Improving a nanobody against BgtE-5665

The target is BgtE-5665, from Blumeria: MKTFQIASIVAVLSFLKPIVAKKLFYCGPAEVSVEHVDSVAKYLWTHKIWTYQSDHEGAFPHYYGESDYGELRKFPLLPSGFVWTFGSFNHYVVSNEKGDYIKLYYVGTDGTVECDIPRD

The binder starts as this nanobody, numbered sequentially along its chain: QVQLVESGGGLVQAGDSLRLSCAASGLTFSTSEMGWFRQAPGREREFVASISSSGSKTYGTDSVKGRFAISRDNAKNTMYLQMNSLKPEDTAVYYCAAAENVDGGDYPFYWGQGTQVTVSS

The predicted pose of the binder on its target:
């Protein structure tokens, strides 16, 4: 009861509503939640590479590279807080499976910028 | 203009092998991730295998692991799928796909025209 039921309830609540105060920051022209970045960074590893397909527009997550933190993969991020399912995006997250490497990028007209994610 | 052209499909018997090729042009092949999808009649298109741009990482769906091997030759702009121990359930149109590594709002993803693989029992 304790571990199994508690984990199930927490997982459902984590996907329905954030209860804690959001920490927000600007990444390019958009205001983004640190909690959303961390959620997407974890979410992308719940799918095998190229197996998250939306309306045949493409398949994510994508291989990004190798690092001292292991394999890195990328997945689109919507500043709105919704999970990307199809269409255009200007932000993406790069993360490792362990979750101790997380980066956020903005693709602007002047190129790609790594955004500083506030941590404390 | 990007073109992905599959070849090597055909009619074979269960237990046989086939090698599919995908020749790519109009994109920077050496920085593109490549992959294979397949679609059986009346079913949705499904992922089969993919390979990173350098060829150092490969992925495959569980139903083909141990039987199919994906590879690439960046000097020839060609990706391959070696299919061994074929089964009737592998019967499908096999599509080459490419994910071009381009920064931007849209992520270019290209499809080939498909090649038929038919495995008789």
């Amino acid at each position: 009861m304790k571990t199994f039921q508690i984990a199930s309830i927490v997982a459902v609540l984590s996907f329905l509503k954030p209860i804690v105060a959001k920490k927000l920051f600007y990444c390019g022209p958009a205001e983004v939640s640190v909690e959303h970045v961390d959620s997407v960074a974890k979410y992308l590893w719940t799918h095998k590479i190229w197996t998250y397909q939306s309306d045949h527009e493409g398949a994510f997550p994508h291989y990004y590279g190798e690092s001292d933190y292991g394999e890195l993969r990328k997945f689109p991020l919507l500043p709105s807080g919704f999970v990307w399912t199809f269409g255009s995006f200007n932000h993406y997250v790069v993360s490792n499976e362990k979750g101790d490497y997380i980066k956020l990028y903005y693709v602007g007209t002047d190129g790609t910028v790594e955004c500083d994610i506030p941590r404390d | 203009q990007v073109q992905l052209v599959e070849s090597g499909g055909g009619l074979v018997q269960a237990g046989d092998s086939l090698r599919l090729s995908c020749a790519a042009s109009g994109l920077t092949f050496s920085t593109s991730e490549m992959g294979w999808f397949r679609q059986a009649p009346g079913r949705e298109r499904e992922f089969v295998a993919s390979i990173s741009s350098s060829g150092s990482k490969t992925y495959g769906t569980d139903s083909v692991k141990g039987r199919f091997a994906i590879s690439r030759d960046n000097a020839k702009n060609t990706m391959y799928l070696q299919m061994n121990s074929l089964k009737p359930e592998d019967t499908a149109v096999y599509y080459c796909a490419a994910a071009e590594n381009v920064d931007g709002g849209d992520y270019p993803f290209y499809w080939g025209q498909g090649t038929q693989v038919t495995v008789s029992s």

Every structure here is computed, and every effect comes from comparing predicted interfaces rather than from measurement.

How would you rate threonine in place of the binder's Tyr59, in CDR2, together with tyrosine in place of Gly104, in CDR3? The starting design has no reliable placement on the target, so neither old residue has known contacts.

Result: Harmful to predicted binding, most likely. The variant also lacks a reliable placement, and neither change can be blamed alone. The starting sequence remains the working design.

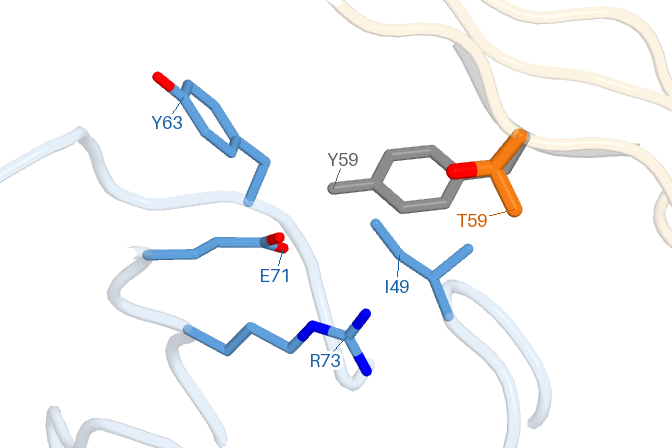
Threonine (orange) in place of the binder's Tyr59 (gray), with target residues Ile49, Tyr63, Glu71 and Arg73 in blue. These views use one predicted model apiece and draw its polar contacts as dashes; the discussion ignores those that don't recur across predictions.

Does a variant with arginine in place of Ala99 outperform the working design? This small residue lies in the binder's CDR3, and what it touches is uncertain.

Result: No, it is predicted to underperform, and alanine stays. A long, charged side chain may be hard to accommodate here, but there are no dependable contacts to confirm that.

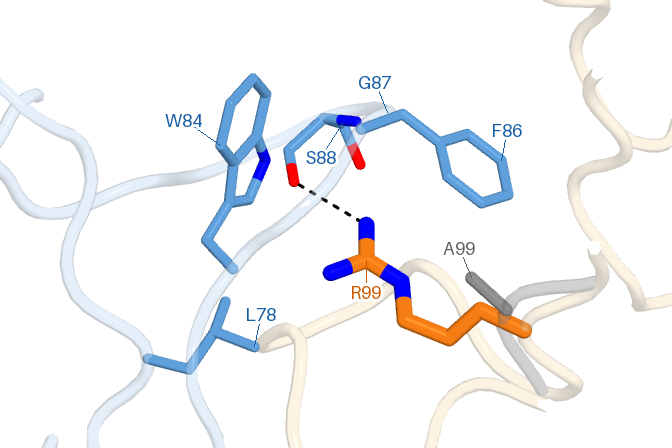
Arginine in place of Ala99, with the old binder laid onto the new pose and target residues Leu78, Trp84 and Phe86 shown.

Could you say whether leucine in place of the binder's Lys57 is favourable? It trades a positive charge in CDR2, with no established partner, for a hydrophobic branch.

Result: No, it is predicted to be unfavourable, and lysine stays. The charge may be useful, though the binder's position is too uncertain to show why.

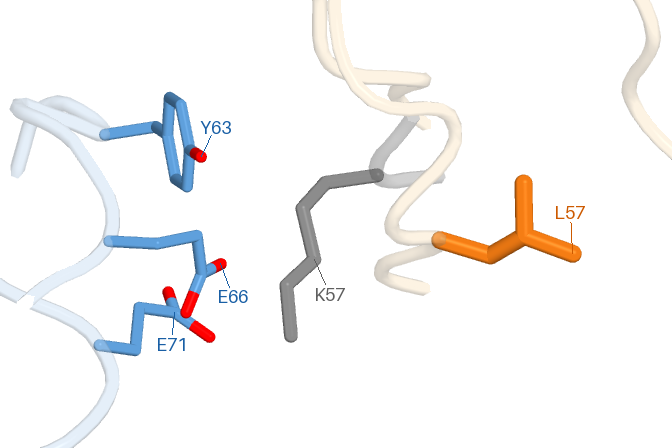
Leucine in place of Lys57, with target residues Tyr63, Glu66 and Glu71.

Which way does binding move with arginine in place of the binder's Tyr59? An aromatic ring with unknown partners becomes a flexible, positively charged chain.

Result: Downward: modelled binding deteriorates, and tyrosine is kept. This change comes alone, so it hints that the ring matters, although no trustworthy pose backs that up.

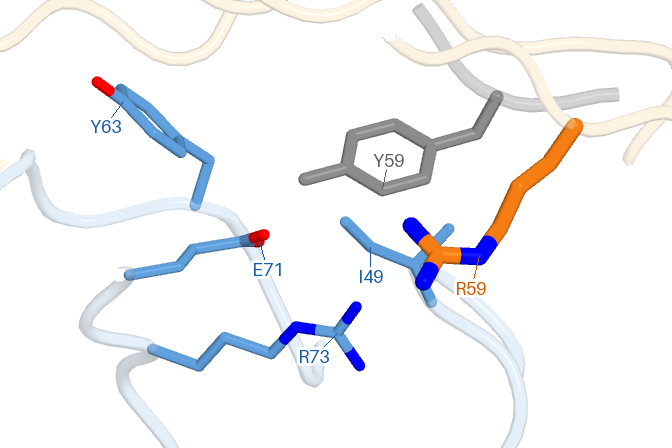
Arginine in place of Tyr59, with target residues Ile49, Tyr63, Glu71 and Arg73.

Does aspartate in place of the binder's Lys57 retain, exceed or fall short of the working design's binding? It shortens the side chain and reverses its charge, at a position whose contacts are still unresolved.

Result: It falls short in the prediction, again with no settled placement. Lysine is kept, and its advantage over both a neutral and an acidic replacement suggests a preference for positive charge.

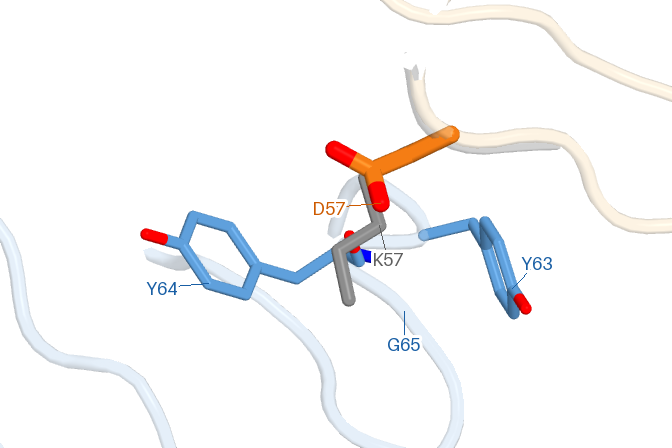
Aspartate in place of Lys57, with the old binder laid onto the new pose and target residues Tyr63, Tyr64 and Gly65 shown.

Is binding stronger or weaker with aspartate in place of the binder's Tyr59? The ring, still without known partners, now gives way to a short acid.

Result: Weaker, as computed, and the pose remains uncertain. Neither charge improves on tyrosine, which suggests that this position needs something other than a simple electrostatic match. The working design is unchanged.

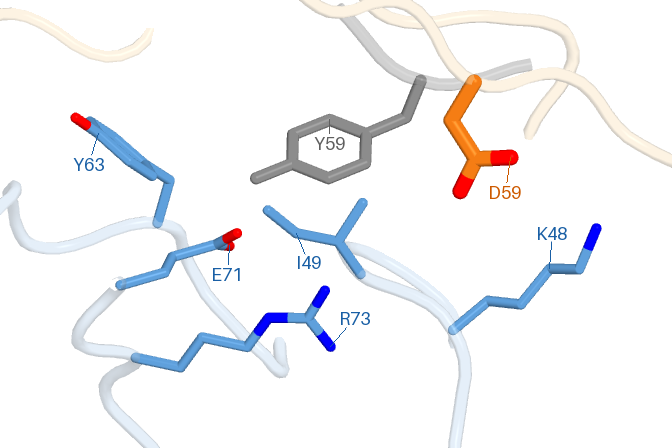
Aspartate in place of Tyr59, with target residues Lys48, Ile49, Tyr63, Glu71 and Arg73.

How would you rate aspartate in place of Gly104 together with arginine in place of Asp106? Both lie in the binder's CDR3, and neither has defined contacts.

Result: Beneficial, most likely, with a large predicted gain, and this becomes the working design. The binder now settles on a definite site. Its Asp104 rests against the target's Thr112 and hydrogen bonds to it. Its Arg106 forms a salt bridge with the target's Glu57 and hydrogen bonds to Asn90 and the backbone of Phe89. These polar pairings plausibly anchor the loop, and losing a glycine may stiffen it, but the two changes cannot be credited separately.

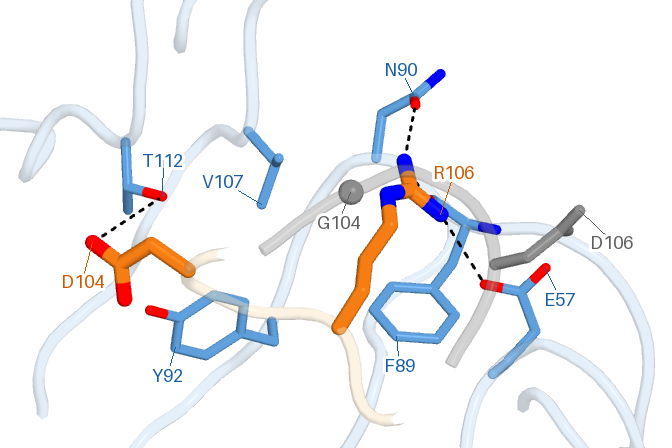
Aspartate in place of Gly104 and arginine in place of Asp106, with the old binder laid onto the new pose and target residues Glu57, Phe89, Asn90 and Thr112 shown.

Does tyrosine in place of the binder's Phe109 outperform this working design? This CDR3 residue lies against the target's Trp50, Gln53, Asp55, Gly58 and Ala59, and shares a backbone hydrogen bond with Asp55.

Result: No, it is predicted to underperform by a wide margin, and the binder loses its reliable placement. Tyrosine adds only a hydroxyl, so the site probably lacks either the room or a polar partner for it. Phenylalanine stays.

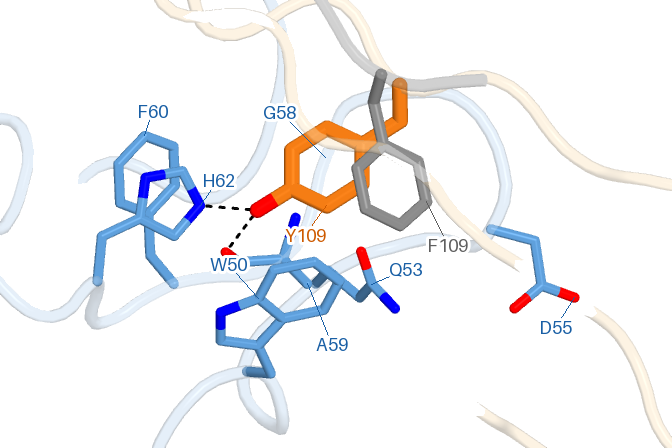
Tyrosine in place of Phe109, with target residues Trp50, Gln53, Asp55, Gly58 and Ala59.

Could you say whether alanine in place of the binder's Pro108 is favourable? This CDR3 proline only grazes the target's Asp55 and His56.

Result: No, it is strongly unfavourable in the prediction, and the pose becomes uncertain. Such light contacts do not explain the loss. Proline restricts the backbone and may hold its neighbours in a shape that fits the target, and it is kept.

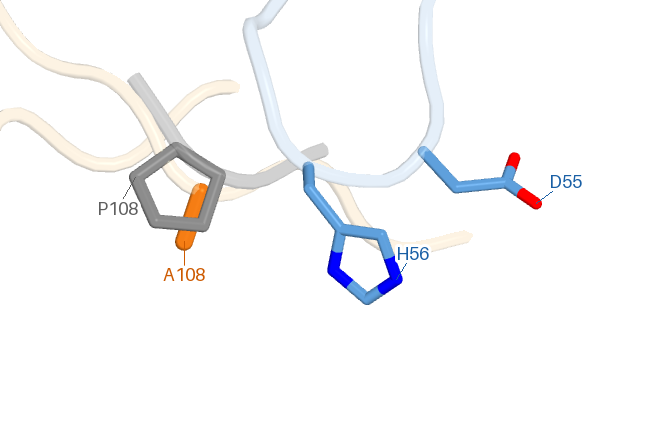
Alanine in place of Pro108, with the variant laid onto the earlier pose and target residues Asp55 and His56 shown.

Which way does binding move with tyrosine in place of Ser50 and asparagine in place of Tyr59, both in the binder's CDR2? The serine touches the target's Trp50. Tyr59 lies against the target's Ile49, Tyr63 and Glu71, and hydrogen bonds to that glutamate.

Result: Neither way: predicted binding is about the same, and neither change is adopted. The pose shifts. The new Tyr50 meets the target's Ile49 and Trp50, while Asn59 touches the target's Lys48 and hydrogen bonds to the backbone of Ile49. The binder's Phe47 gains contact with the target's Thr51, but its Glu33 and Phe109 lose the target's His62 and Gln53, respectively. The new ring may compensate for the one removed.

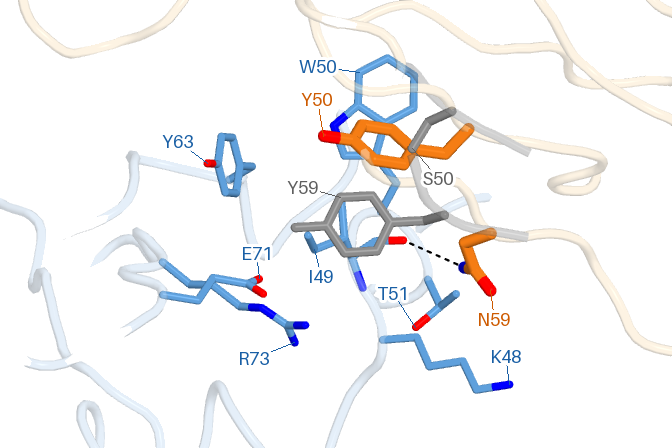
Tyrosine in place of Ser50 and asparagine in place of Tyr59, with target residues Lys48, Ile49, Trp50, Tyr63 and Glu71.

Does lysine in place of the binder's Tyr59, with leucine in place of Ala97, retain, exceed or fall short of the working design's binding? The tyrosine spans the target's Ile49, Tyr63 and Glu71, while the CDR3 alanine just brushes Trp50.

Result: It is predicted to fall far short, with no dependable pose, and both changes are dropped. Lysine might pair with the target's Glu71 but lacks a ring's broad surface, and leucine might crowd Trp50. Either or both could be responsible.

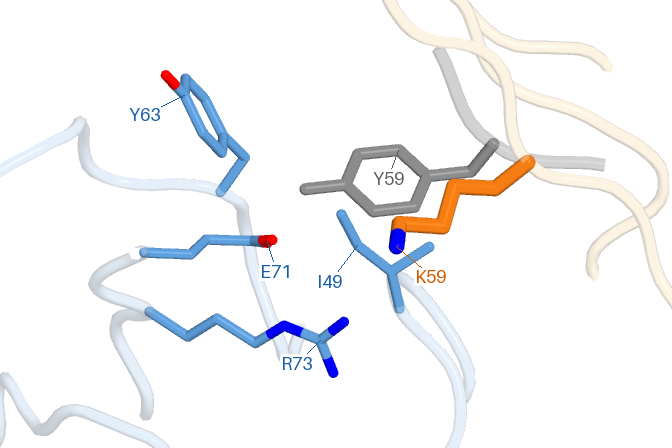
Lysine in place of Tyr59, with target residues Ile49, Tyr63, Glu71 and Arg73.

Is binding stronger or weaker with methionine in place of Ala99 and arginine in place of Gly105, both in the binder's CDR3? The alanine scarcely reaches the target's Trp50 and His62, and the glycine's backbone hydrogen bonds to the target's Lys74.

Result: Much stronger, as modelled, and both changes enter the working design. Met99 fits against the target's Trp50, Gly58, Ala59 and His62. Arg105 lies along the target's Phe89 and Val107 and hydrogen bonds to Asn90, while the binder's Arg106 gives up its hydrogen bonds to Phe89 and Asn90. The binder's Asp104 now touches the target's Tyr92 and bonds to Lys74 through its backbone, and the binder's Glu33 loses contact with His62.

Both new side chains seem to fill space that small residues leave empty, though their shares of the gain are unknown. Being uncharged, methionine may suit position 99 better than the arginine tried earlier.

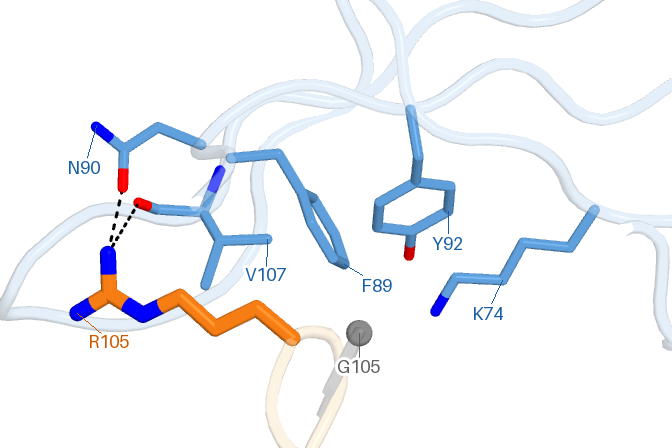
Arginine in place of Gly105, with target residues Lys74, Phe89, Asn90, Tyr92 and Val107.

How would you rate serine in place of the binder's Lys57 together with alanine in place of Met99? The lysine rests on the target's Tyr63 and Glu71 and forms salt bridges with Glu66 and Glu71. The methionine makes the contacts just described around Trp50.

Result: Harmful, most likely, with a large predicted loss and no reliable placement. The variant removes both charge pairing and hydrophobic packing, so the cost cannot be assigned to either one. Lysine and methionine stay.

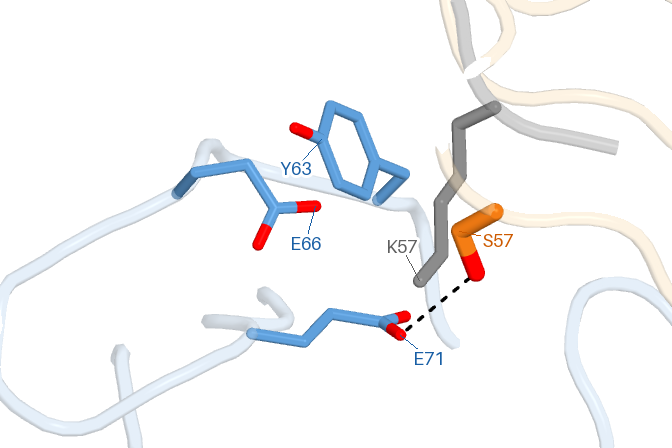
Serine in place of Lys57, with target residues Tyr63, Glu66 and Glu71.

Does leucine in place of the binder's Phe109 outperform the working design? The ring now touches the target's Trp50, Gln53 and Ala59, and the backbone pairs with that of Asp55.

Result: Yes, it is predicted to outperform, and leucine is carried forward. Leu109 keeps the backbone hydrogen bond and sits against the target's Gln53, Gly58 and Ala59. It no longer reaches Trp50, but the binder's Ala97 now does so more fully, and the binder's Tyr107 gains a backbone hydrogen bond with the target's Glu57. Given the loss with tyrosine, this suggests a tight site where a smaller hydrophobic residue lets the loop sit closer.

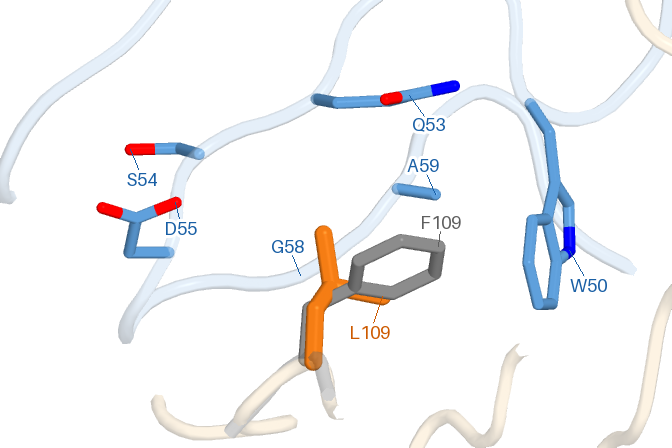
Leucine in place of Phe109, with target residues Trp50, Gln53, Asp55, Gly58 and Ala59.

Could you say whether asparagine in place of the binder's Tyr59 is favourable on its own? The tyrosine still lies against the target's Ile49, Tyr63 and Glu71, and hydrogen bonds to Glu71.

Result: No, it is predicted to be very unfavourable, with no settled pose, and tyrosine stays. Asparagine can hydrogen bond but probably cannot cover the same surface. Its earlier tolerance may have depended on the accompanying Tyr50, although CDR3 also differs between those variants.

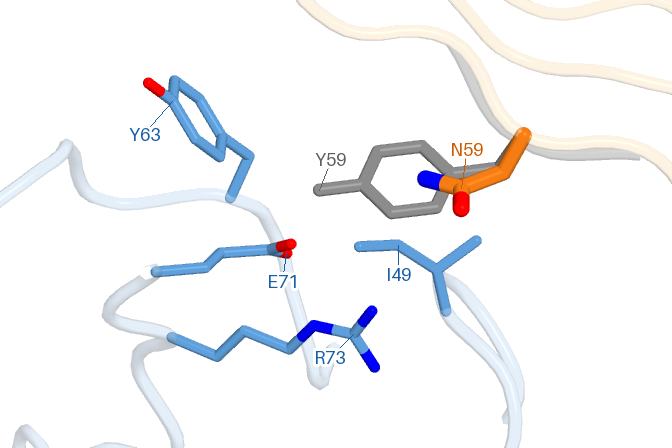
Asparagine in place of Tyr59, with the variant laid onto the earlier pose and target residues Ile49, Tyr63, Glu71 and Arg73 shown.

The best design overall carries Met99, Asp104, Arg105, Arg106 and Leu109. Its interface is confidently modelled, and it is predicted to bind far better than the start: QVQLVESGGGLVQAGDSLRLSCAASGLTFSTSEMGWFRQAPGREREFVASISSSGSKTYGTDSVKGRFAISRDNAKNTMYLQMNSLKPEDTAVYYCAAMENVDDRRYPLYWGQGTQVTVSS

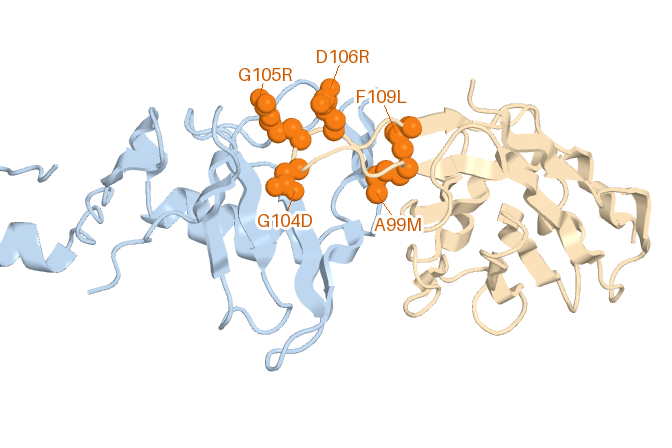
The final complex, with the target pale blue, the binder pale orange and side chains that differ from the start as orange spheres.

The predictions favour a CDR3 that pairs its backbone with the target's, through Tyr107 at His56, Glu57 and Gly58 and through Leu109 at Asp55. The Tyr107 side chain also meets the target's Phe60, His62 and Lys74. They favour proline at 108, a compact hydrophobic residue at 109, and a long, uncharged one at 99 beside the target's Trp50, which the binder's Glu33, Phe37 and Ala97 also touch. Aspartate at 104 supplies a hydrogen bond to the target's Thr112, and arginine at 105 reaches Phe89, Asn90 and Val107. Arg106 arrives with a large gain but is not among the final contacts.

In CDR2, the predictions favour lysine at 57 and tyrosine at 59, offering a positive charge and a hydrogen-bonding ring to the target's Glu71 and Tyr63. They argue against removing that charge, putting small or charged residues at 59 without compensation, placing arginine at 99, replacing the proline with alanine, or adding a hydroxyl to a ring at 109.